The target is a bacterial DUF493 domain-containing protein.

Target sequence: MSPSGKEETPLEFPLECHFRIIAEDLQNMHFVIETVLMELGVHDPLEQSNTSAKGKYISFSVSTSVESLDKLNKIDKELRLIQGVKMVL

Starting minibinder: DSDEEIFLILFFKNGPVSMSPETGKKFEDKYQSFIDEVDKPGLDTEEDFKSFEEEMRRFIFENSLKQQ

Every structure and effect described here comes from computational prediction, not from measurement.

The first variant makes the mutations I9V+F49L in the starting binder. I9, in helix 1, only grazes target E16 and H18, while F49, in helix 3, rests against target Y57 and K86. The pair appears to impair predicted binding severely. No reliable pose emerges, so lost hydrophobic bulk is only a guess at the cause, and the starting design remains the running best.

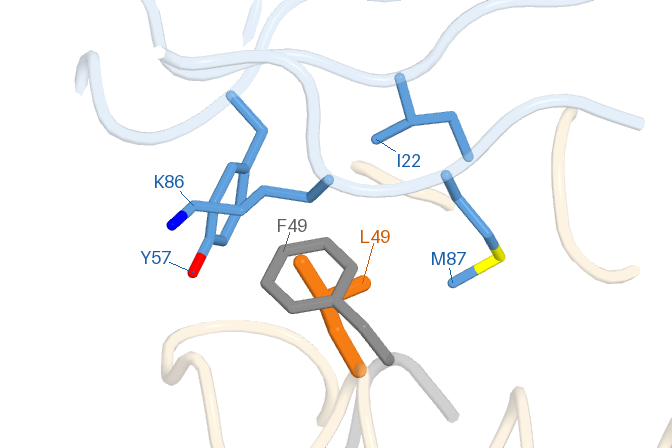
F49L near target I22, Y57, K86 and M87, with the old side chain gray, the new one orange and target residues blue. The close-ups each come from a single predicted structure, whose polar contacts are dashed; only those that persist from model to model count as bonds in the text.

In F52Y+R57H, the original F52 touches target M87, and R57 lies against target L89, close to the similarly charged R80. The predicted result is a loss of binding relative to the running best. Neither replacement keeps a steady contact, suggesting that lost packing outweighs any relief of charge repulsion.

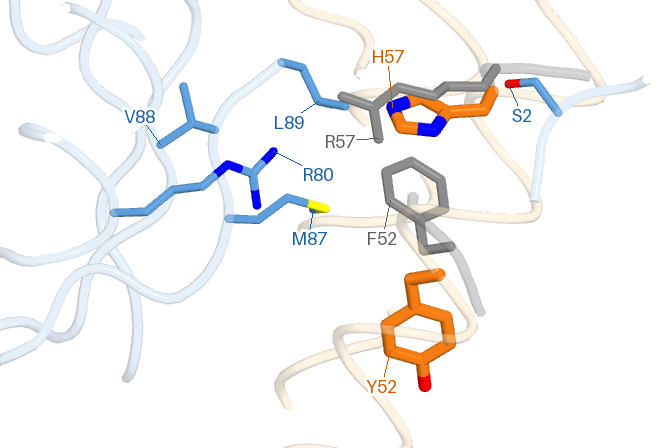
F52Y+R57H near target R80, M87, V88 and L89.

F34L replaces a helix 2 ring that leans on target I22. The variant is predicted to bind less strongly than the running best. L34 has no lasting contact, and although some contacts appear elsewhere, binder D39 and D44 lose hydrogen bonds to the target's G55 to Y57 stretch. The larger ring may help seat helix 2.

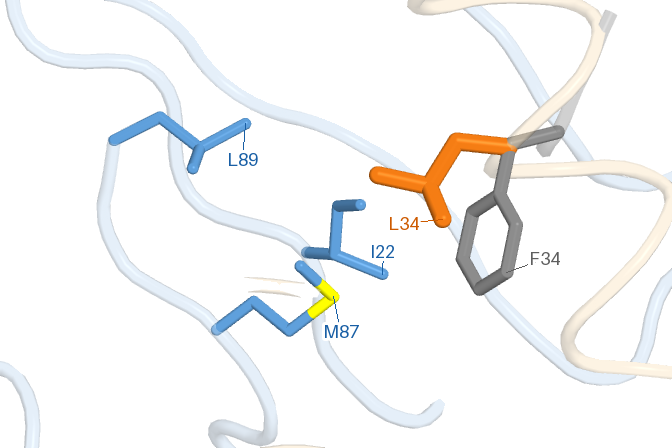
F34L beside target I22, M87 and L89.

Y31G+F52M changes two aromatic residues. Y31 contacts target R20, I22, M87 and L89 and hydrogen-bonds to target S59, while F52 touches target M87. The variant's modelled grip is far looser than before, with no dependable pose. Glycine removes a well-connected side chain and tends to destabilize helices, though its effect cannot be separated from that of F52M.

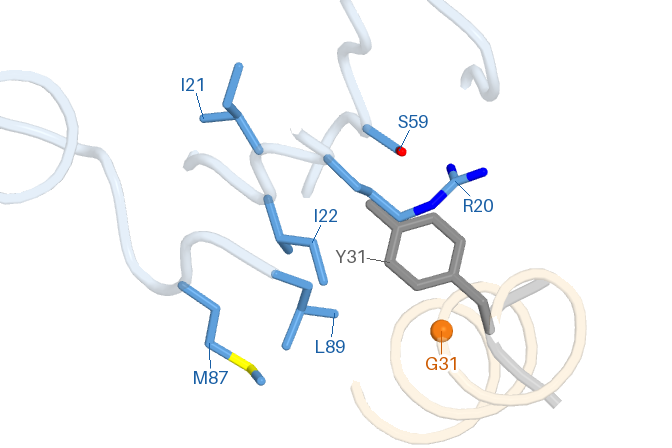
Y31G among target R20, I22, S59, M87 and L89.

Q68L alters the binder's C-terminal residue, which has no persistent contact with the target. It appears to have essentially no effect on predicted binding. Leucine finds no partner either, probably because this end lies outside the interface, and Q68 stays.

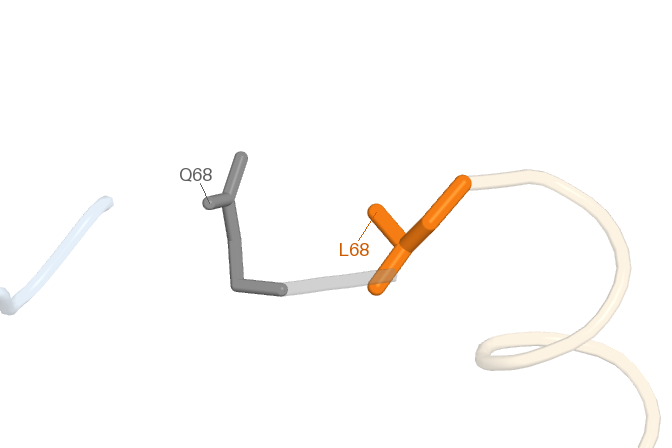
Q68L, with the old binder laid onto the new pose and no target residue near enough to draw.

R57K swaps one positive side chain for another where arginine touches target L89 and approaches target R80. Predicted binding is on a par with the running best, and the mutation is not kept. K57 loses the L89 contact, while a shifted pose gives binder K13 a salt bridge to target D76. These changes may offset each other, and the like charge near R80 remains.

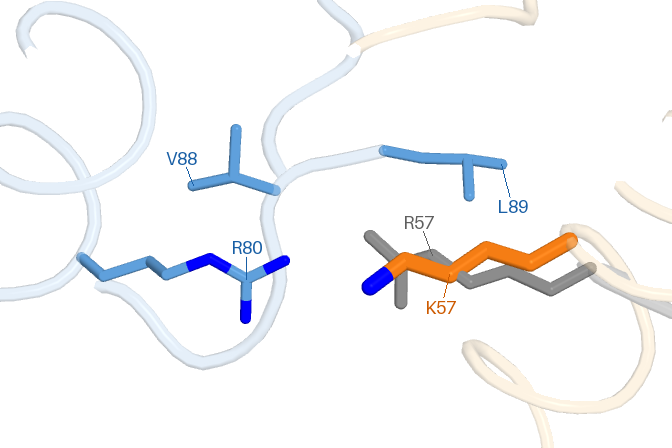
R57K near target R80, V88 and L89.

In F11Y+Y31M, F11 starts against target L72 and D76, and Y31 against target R20, I22, S59, M87 and L89. The variant is expected to bind about as strongly as the running best, which stays unchanged. In a shifted pose, Y11 retains L72, M31 retains R20 and I22, and binder F52 reaches target I22. Position 31 apparently can do without an aromatic ring.

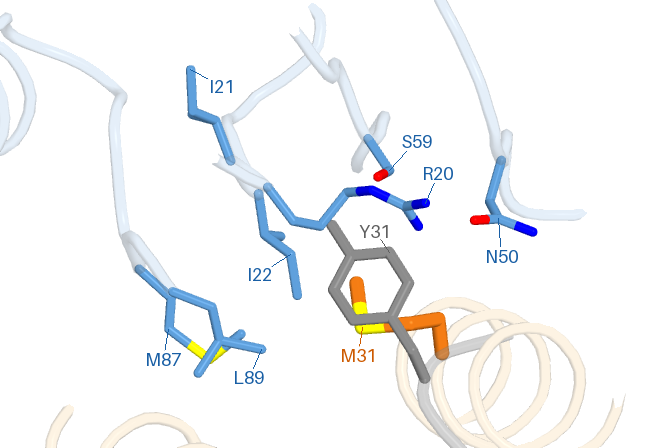
Y31M among target R20, I22, N50, S59, M87 and L89.

F49H changes only the ring that rests on target Y57 and K86. The computed grip is much looser than before, and the binder cannot be placed with confidence. Histidine is smaller and more polar than phenylalanine, so this site likely prefers a large nonpolar ring. That would also fit the loss with I9V+F49L.

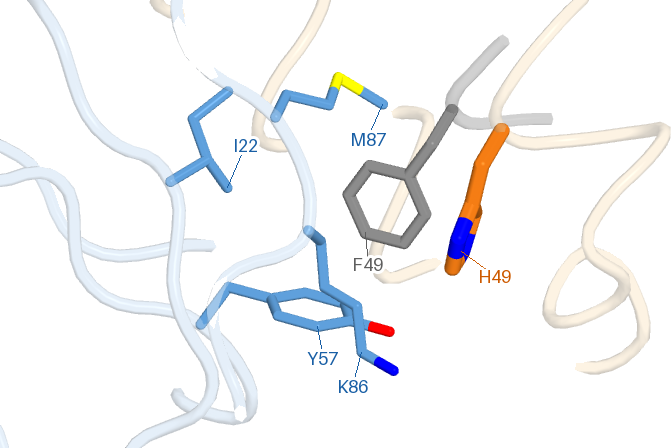
F49H beside target I22, Y57, K86 and M87.

Y31E+D39E places two glutamates in helix 2. Y31 touches target R20, I22, S59, M87 and L89, while D39 nestles against the target's S52 to Y57 stretch, hydrogen-bonding to S52 and the backbone of K54, G55 and K56. The pair appears to improve predicted binding and becomes the running best. As the pose shifts, E31 forms a salt bridge with target R20 and hydrogen bonds with N50 and S59, still touching I22. E39 keeps aspartate's contacts and adds packing and a backbone hydrogen bond at target A53. Charge pairing at 31 and longer reach at 39 are both plausible contributors, but neither is tested alone.

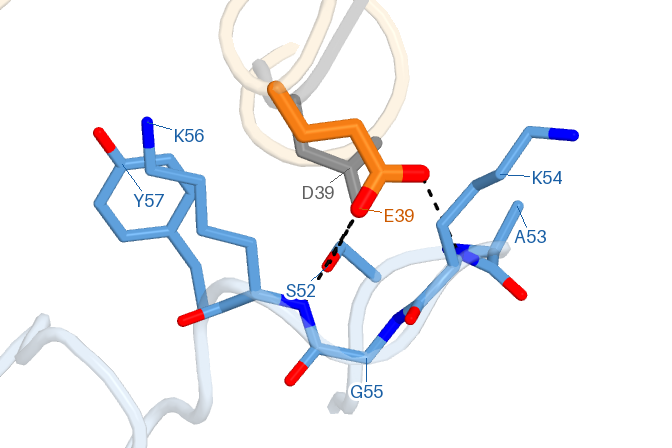
D39E beside target S52, A53, K54, G55, K56 and Y57.

I35L+E53D alters I35, which contacts target I22, N50, T51, S52 and Y57, and E53, which touches target M87 and forms a salt bridge with R80. The predicted result is parity with the running best, so neither mutation is kept. L35 holds all its partners except T51, and D53 keeps M87 without the salt bridge. Similar hydrophobic bulk seems sufficient at 35, and the bridge looks dispensable.

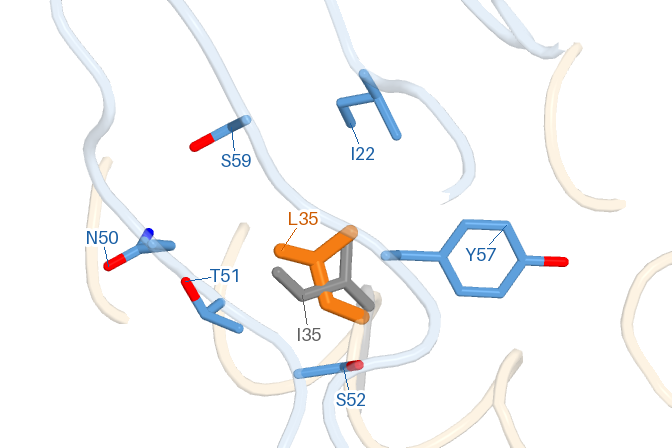
I35L among target I22, N50, T51, S52 and Y57.

I9L changes a residue that, in the running best, lies on target E16 and C17 and pairs backbone to backbone with H18. The variant is predicted to bind about as strongly, and I9 stays. L9 instead meets target L11, F13 and L72, so helix 1 may have more than one comparable way to sit.

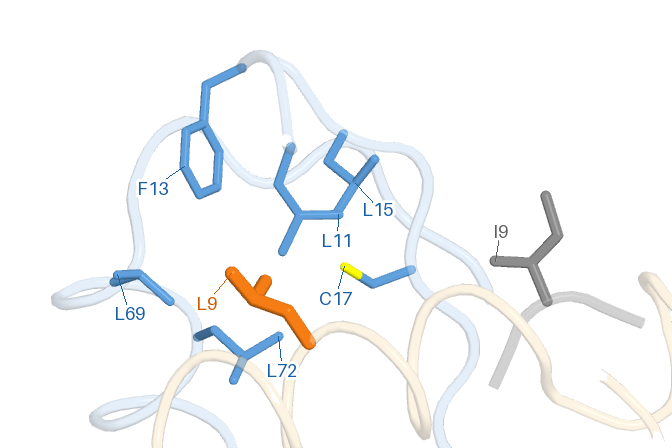
I9L near target L11, F13, C17 and L72, with the old binder laid onto the new pose.

I35S puts serine where isoleucine sits among target I22, N50, T51, S52 and Y57. The modelled grip is far looser than before, and no trustworthy pose results. Since leucine is tolerated here, the likely problem is that a small polar side chain leaves the space by target I22 and Y57 unfilled.

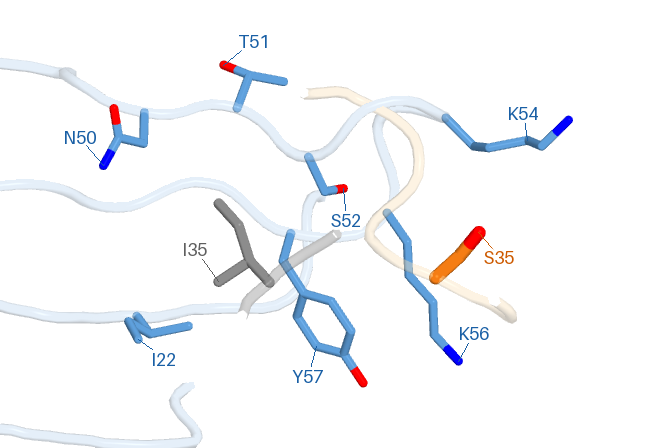
I35S near target I22, N50, S52 and Y57, with the variant laid onto the earlier design's pose.

In F11Y+E39N, F11 starts against target F19, L72 and D76, and E39 holds the target's S52 to Y57 stretch. The pair appears to impair predicted binding greatly. The pose moves, Y11 merely brushes target L11, and N39 keeps only contact with target G55 and hydrogen bonds to the K56 and Y57 backbone. F11Y is tolerated alongside Y31M, which casts suspicion on the shorter, uncharged N39, although the backgrounds differ.

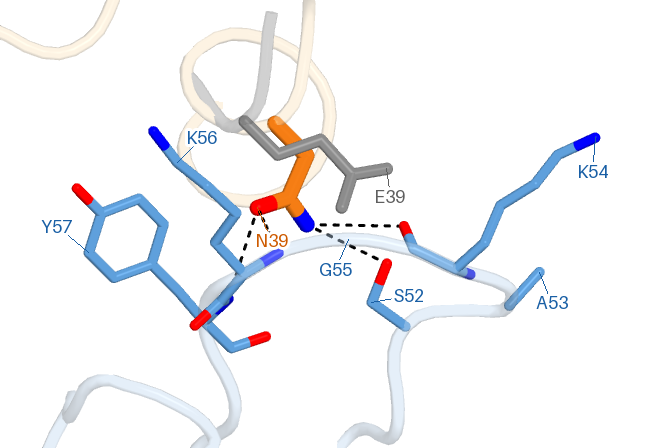
E39N beside target S52 through Y57.

V17G removes a binder loop side chain that makes no steady target contact. The result is a predicted gain in binding, and V17G joins the running best. G17 only skims target H18 and S63, but binder E5, L8 and I9 gain contacts with target L69, L72 and F13, respectively. Binder D44 and F52 lose some packing. Glycine's flexible backbone may let helix 1 settle better, which would make the benefit indirect.

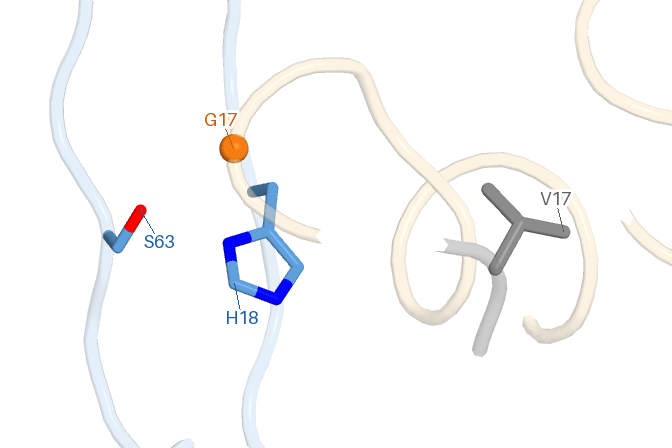
V17G near target H18 and S63, with the old binder laid onto the new pose.

S18Y+F52L enlarges the loop residue touching target H18 and trims the one touching target M87. The variant is expected to bind far less strongly than the running best. Without a credible pose, contacts cannot explain the loss. Crowding at 18 and reduced packing at 52 are both possible.

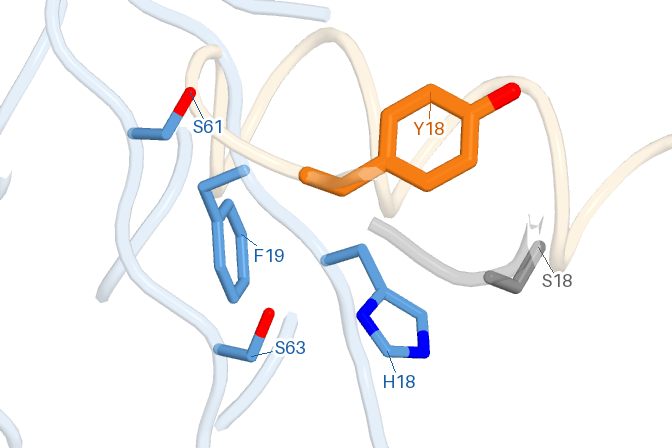
S18Y near target H18, F19, S61 and S63, with the variant laid onto the earlier design's pose.

S18T adds just a methyl group to that same serine beside target H18. The predicted grip is looser than before. T18 has no stable contact, and binder L8 loses target L72. A side chain branching so close to the backbone may disturb the loop's shape.

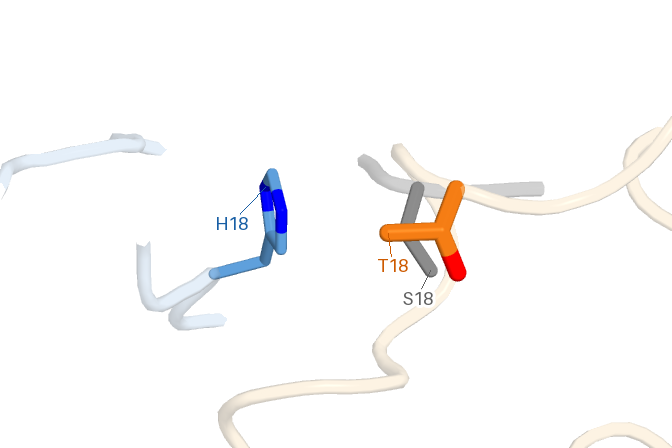
S18T beside target H18.

In D44M+F49Y, D44 starts with a salt bridge to target K56 and a hydrogen bond to Y57, and F49 lies against target Y57, K86 and M87. The pair appears to impair predicted binding. M44 finds no steady partner, while Y49 keeps K86 and M87 but exchanges packing on Y57 for a hydrogen bond. Either the lost charge pair or the more polar ring could be responsible.

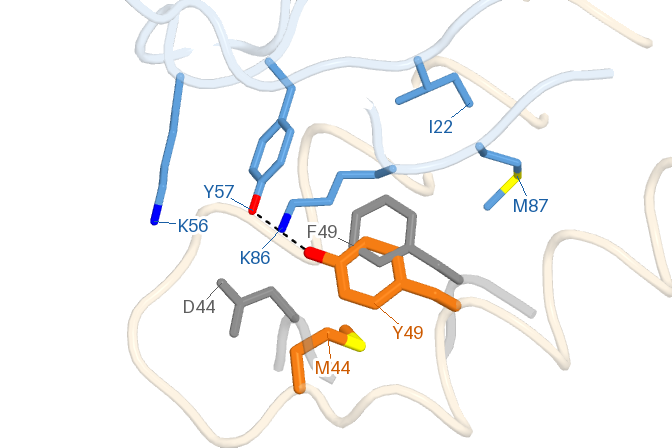
D44M+F49Y near target I22, K56, Y57, K86 and M87.

N14G+E39A changes N14, which has no regular target partner, and E39, which hydrogen-bonds along the target loop from S52 to K56. Computed binding shows a loss relative to the running best. A39 touches only target K56, G14 grazes target H18, and binder F12 loses its backbone pairing with H18 and its contact with target F19. The missing carboxylate is a likely cause, but glycine may also unsettle helix 1.

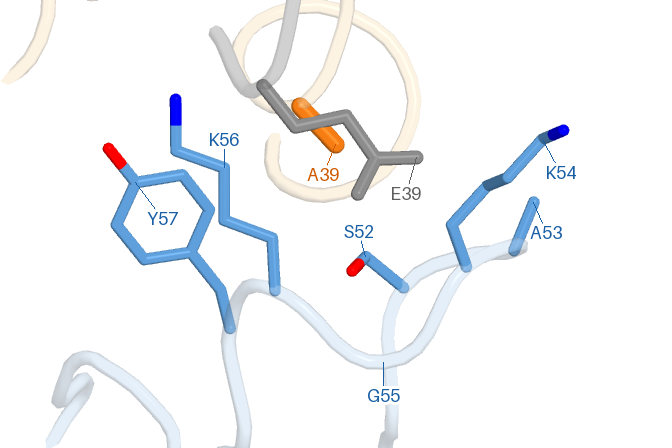
E39A beside target S52 through Y57.

E53K reverses the charge of a residue that touches target M87 and forms a salt bridge with target R80. The variant is predicted to bind more strongly than the running best and replaces it. K53 keeps M87 and hydrogen-bonds to the backbone of target V88, despite lying near the positive R80. Binder F52 regains target I22, and binder R57 is no longer close to R80. These gains plausibly outweigh a salt bridge that already looked dispensable with D53.

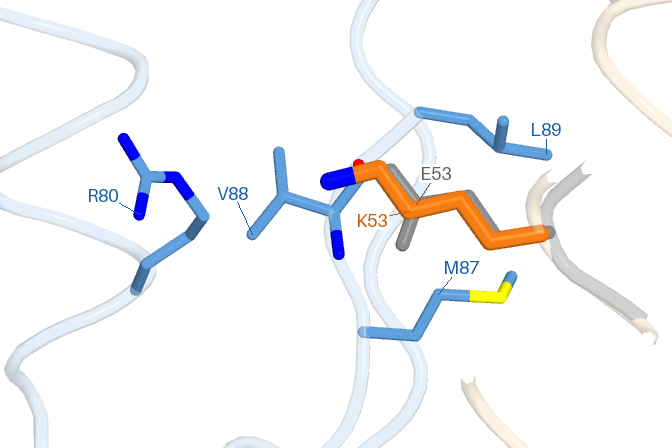
E53K near target R80, M87, V88 and L89.

The overall best design carries V17G+Y31E+D39E+E53K. It has a confidently modelled interface and is predicted to bind far better than the starting design.

Its sequence is: DSDEEIFLILFFKNGPGSMSPETGKKFEDKEQSFIDEVEKPGLDTEEDFKSFKEEMRRFIFENSLKQQ

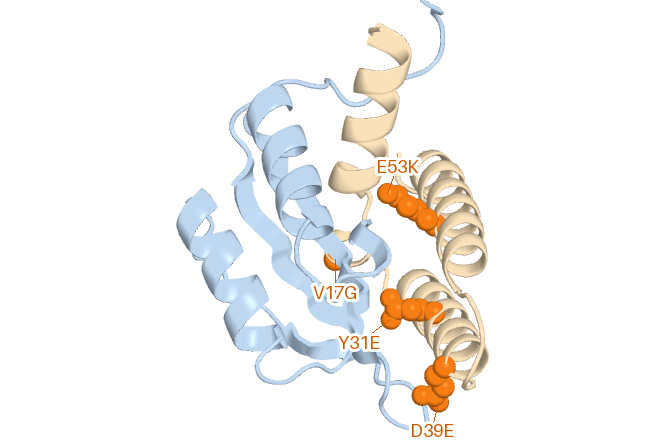
The whole final complex, with the target pale blue, the binder pale orange and side chains that differ from the start as orange spheres.

The predictions favor a binder whose helix 2 combines a hydrophobic center with acidic anchors. Position 35 wants isoleucine or leucine against target I22 and Y57. Glutamate at 31 pairs with target R20 and reaches N50 and S59, while glutamate at 39 hydrogen-bonds along the target's S52 to K56 loop, though their benefit is seen only together. Phenylalanine is preferred to leucine at 34.

In helix 3, the favored residues are phenylalanine at 49, against target I22, Y57 and K86, and lysine at 53, reaching the target's V88 backbone. F52, on target I22 and M87, seems worth keeping, although it is never changed alone. Toward the other end, binder F12 lies against target F19 and L72 and pairs with the H18 backbone, and the nearby binder loop does best with glycine at 17 and serine at 18.

The predictions argue against a small polar residue at 35, a smaller or more polar one at 49, and extra bulk at 18. On the weaker evidence of paired mutations, they also discourage glycine at 31 and removing the negative charge at 39 or 44.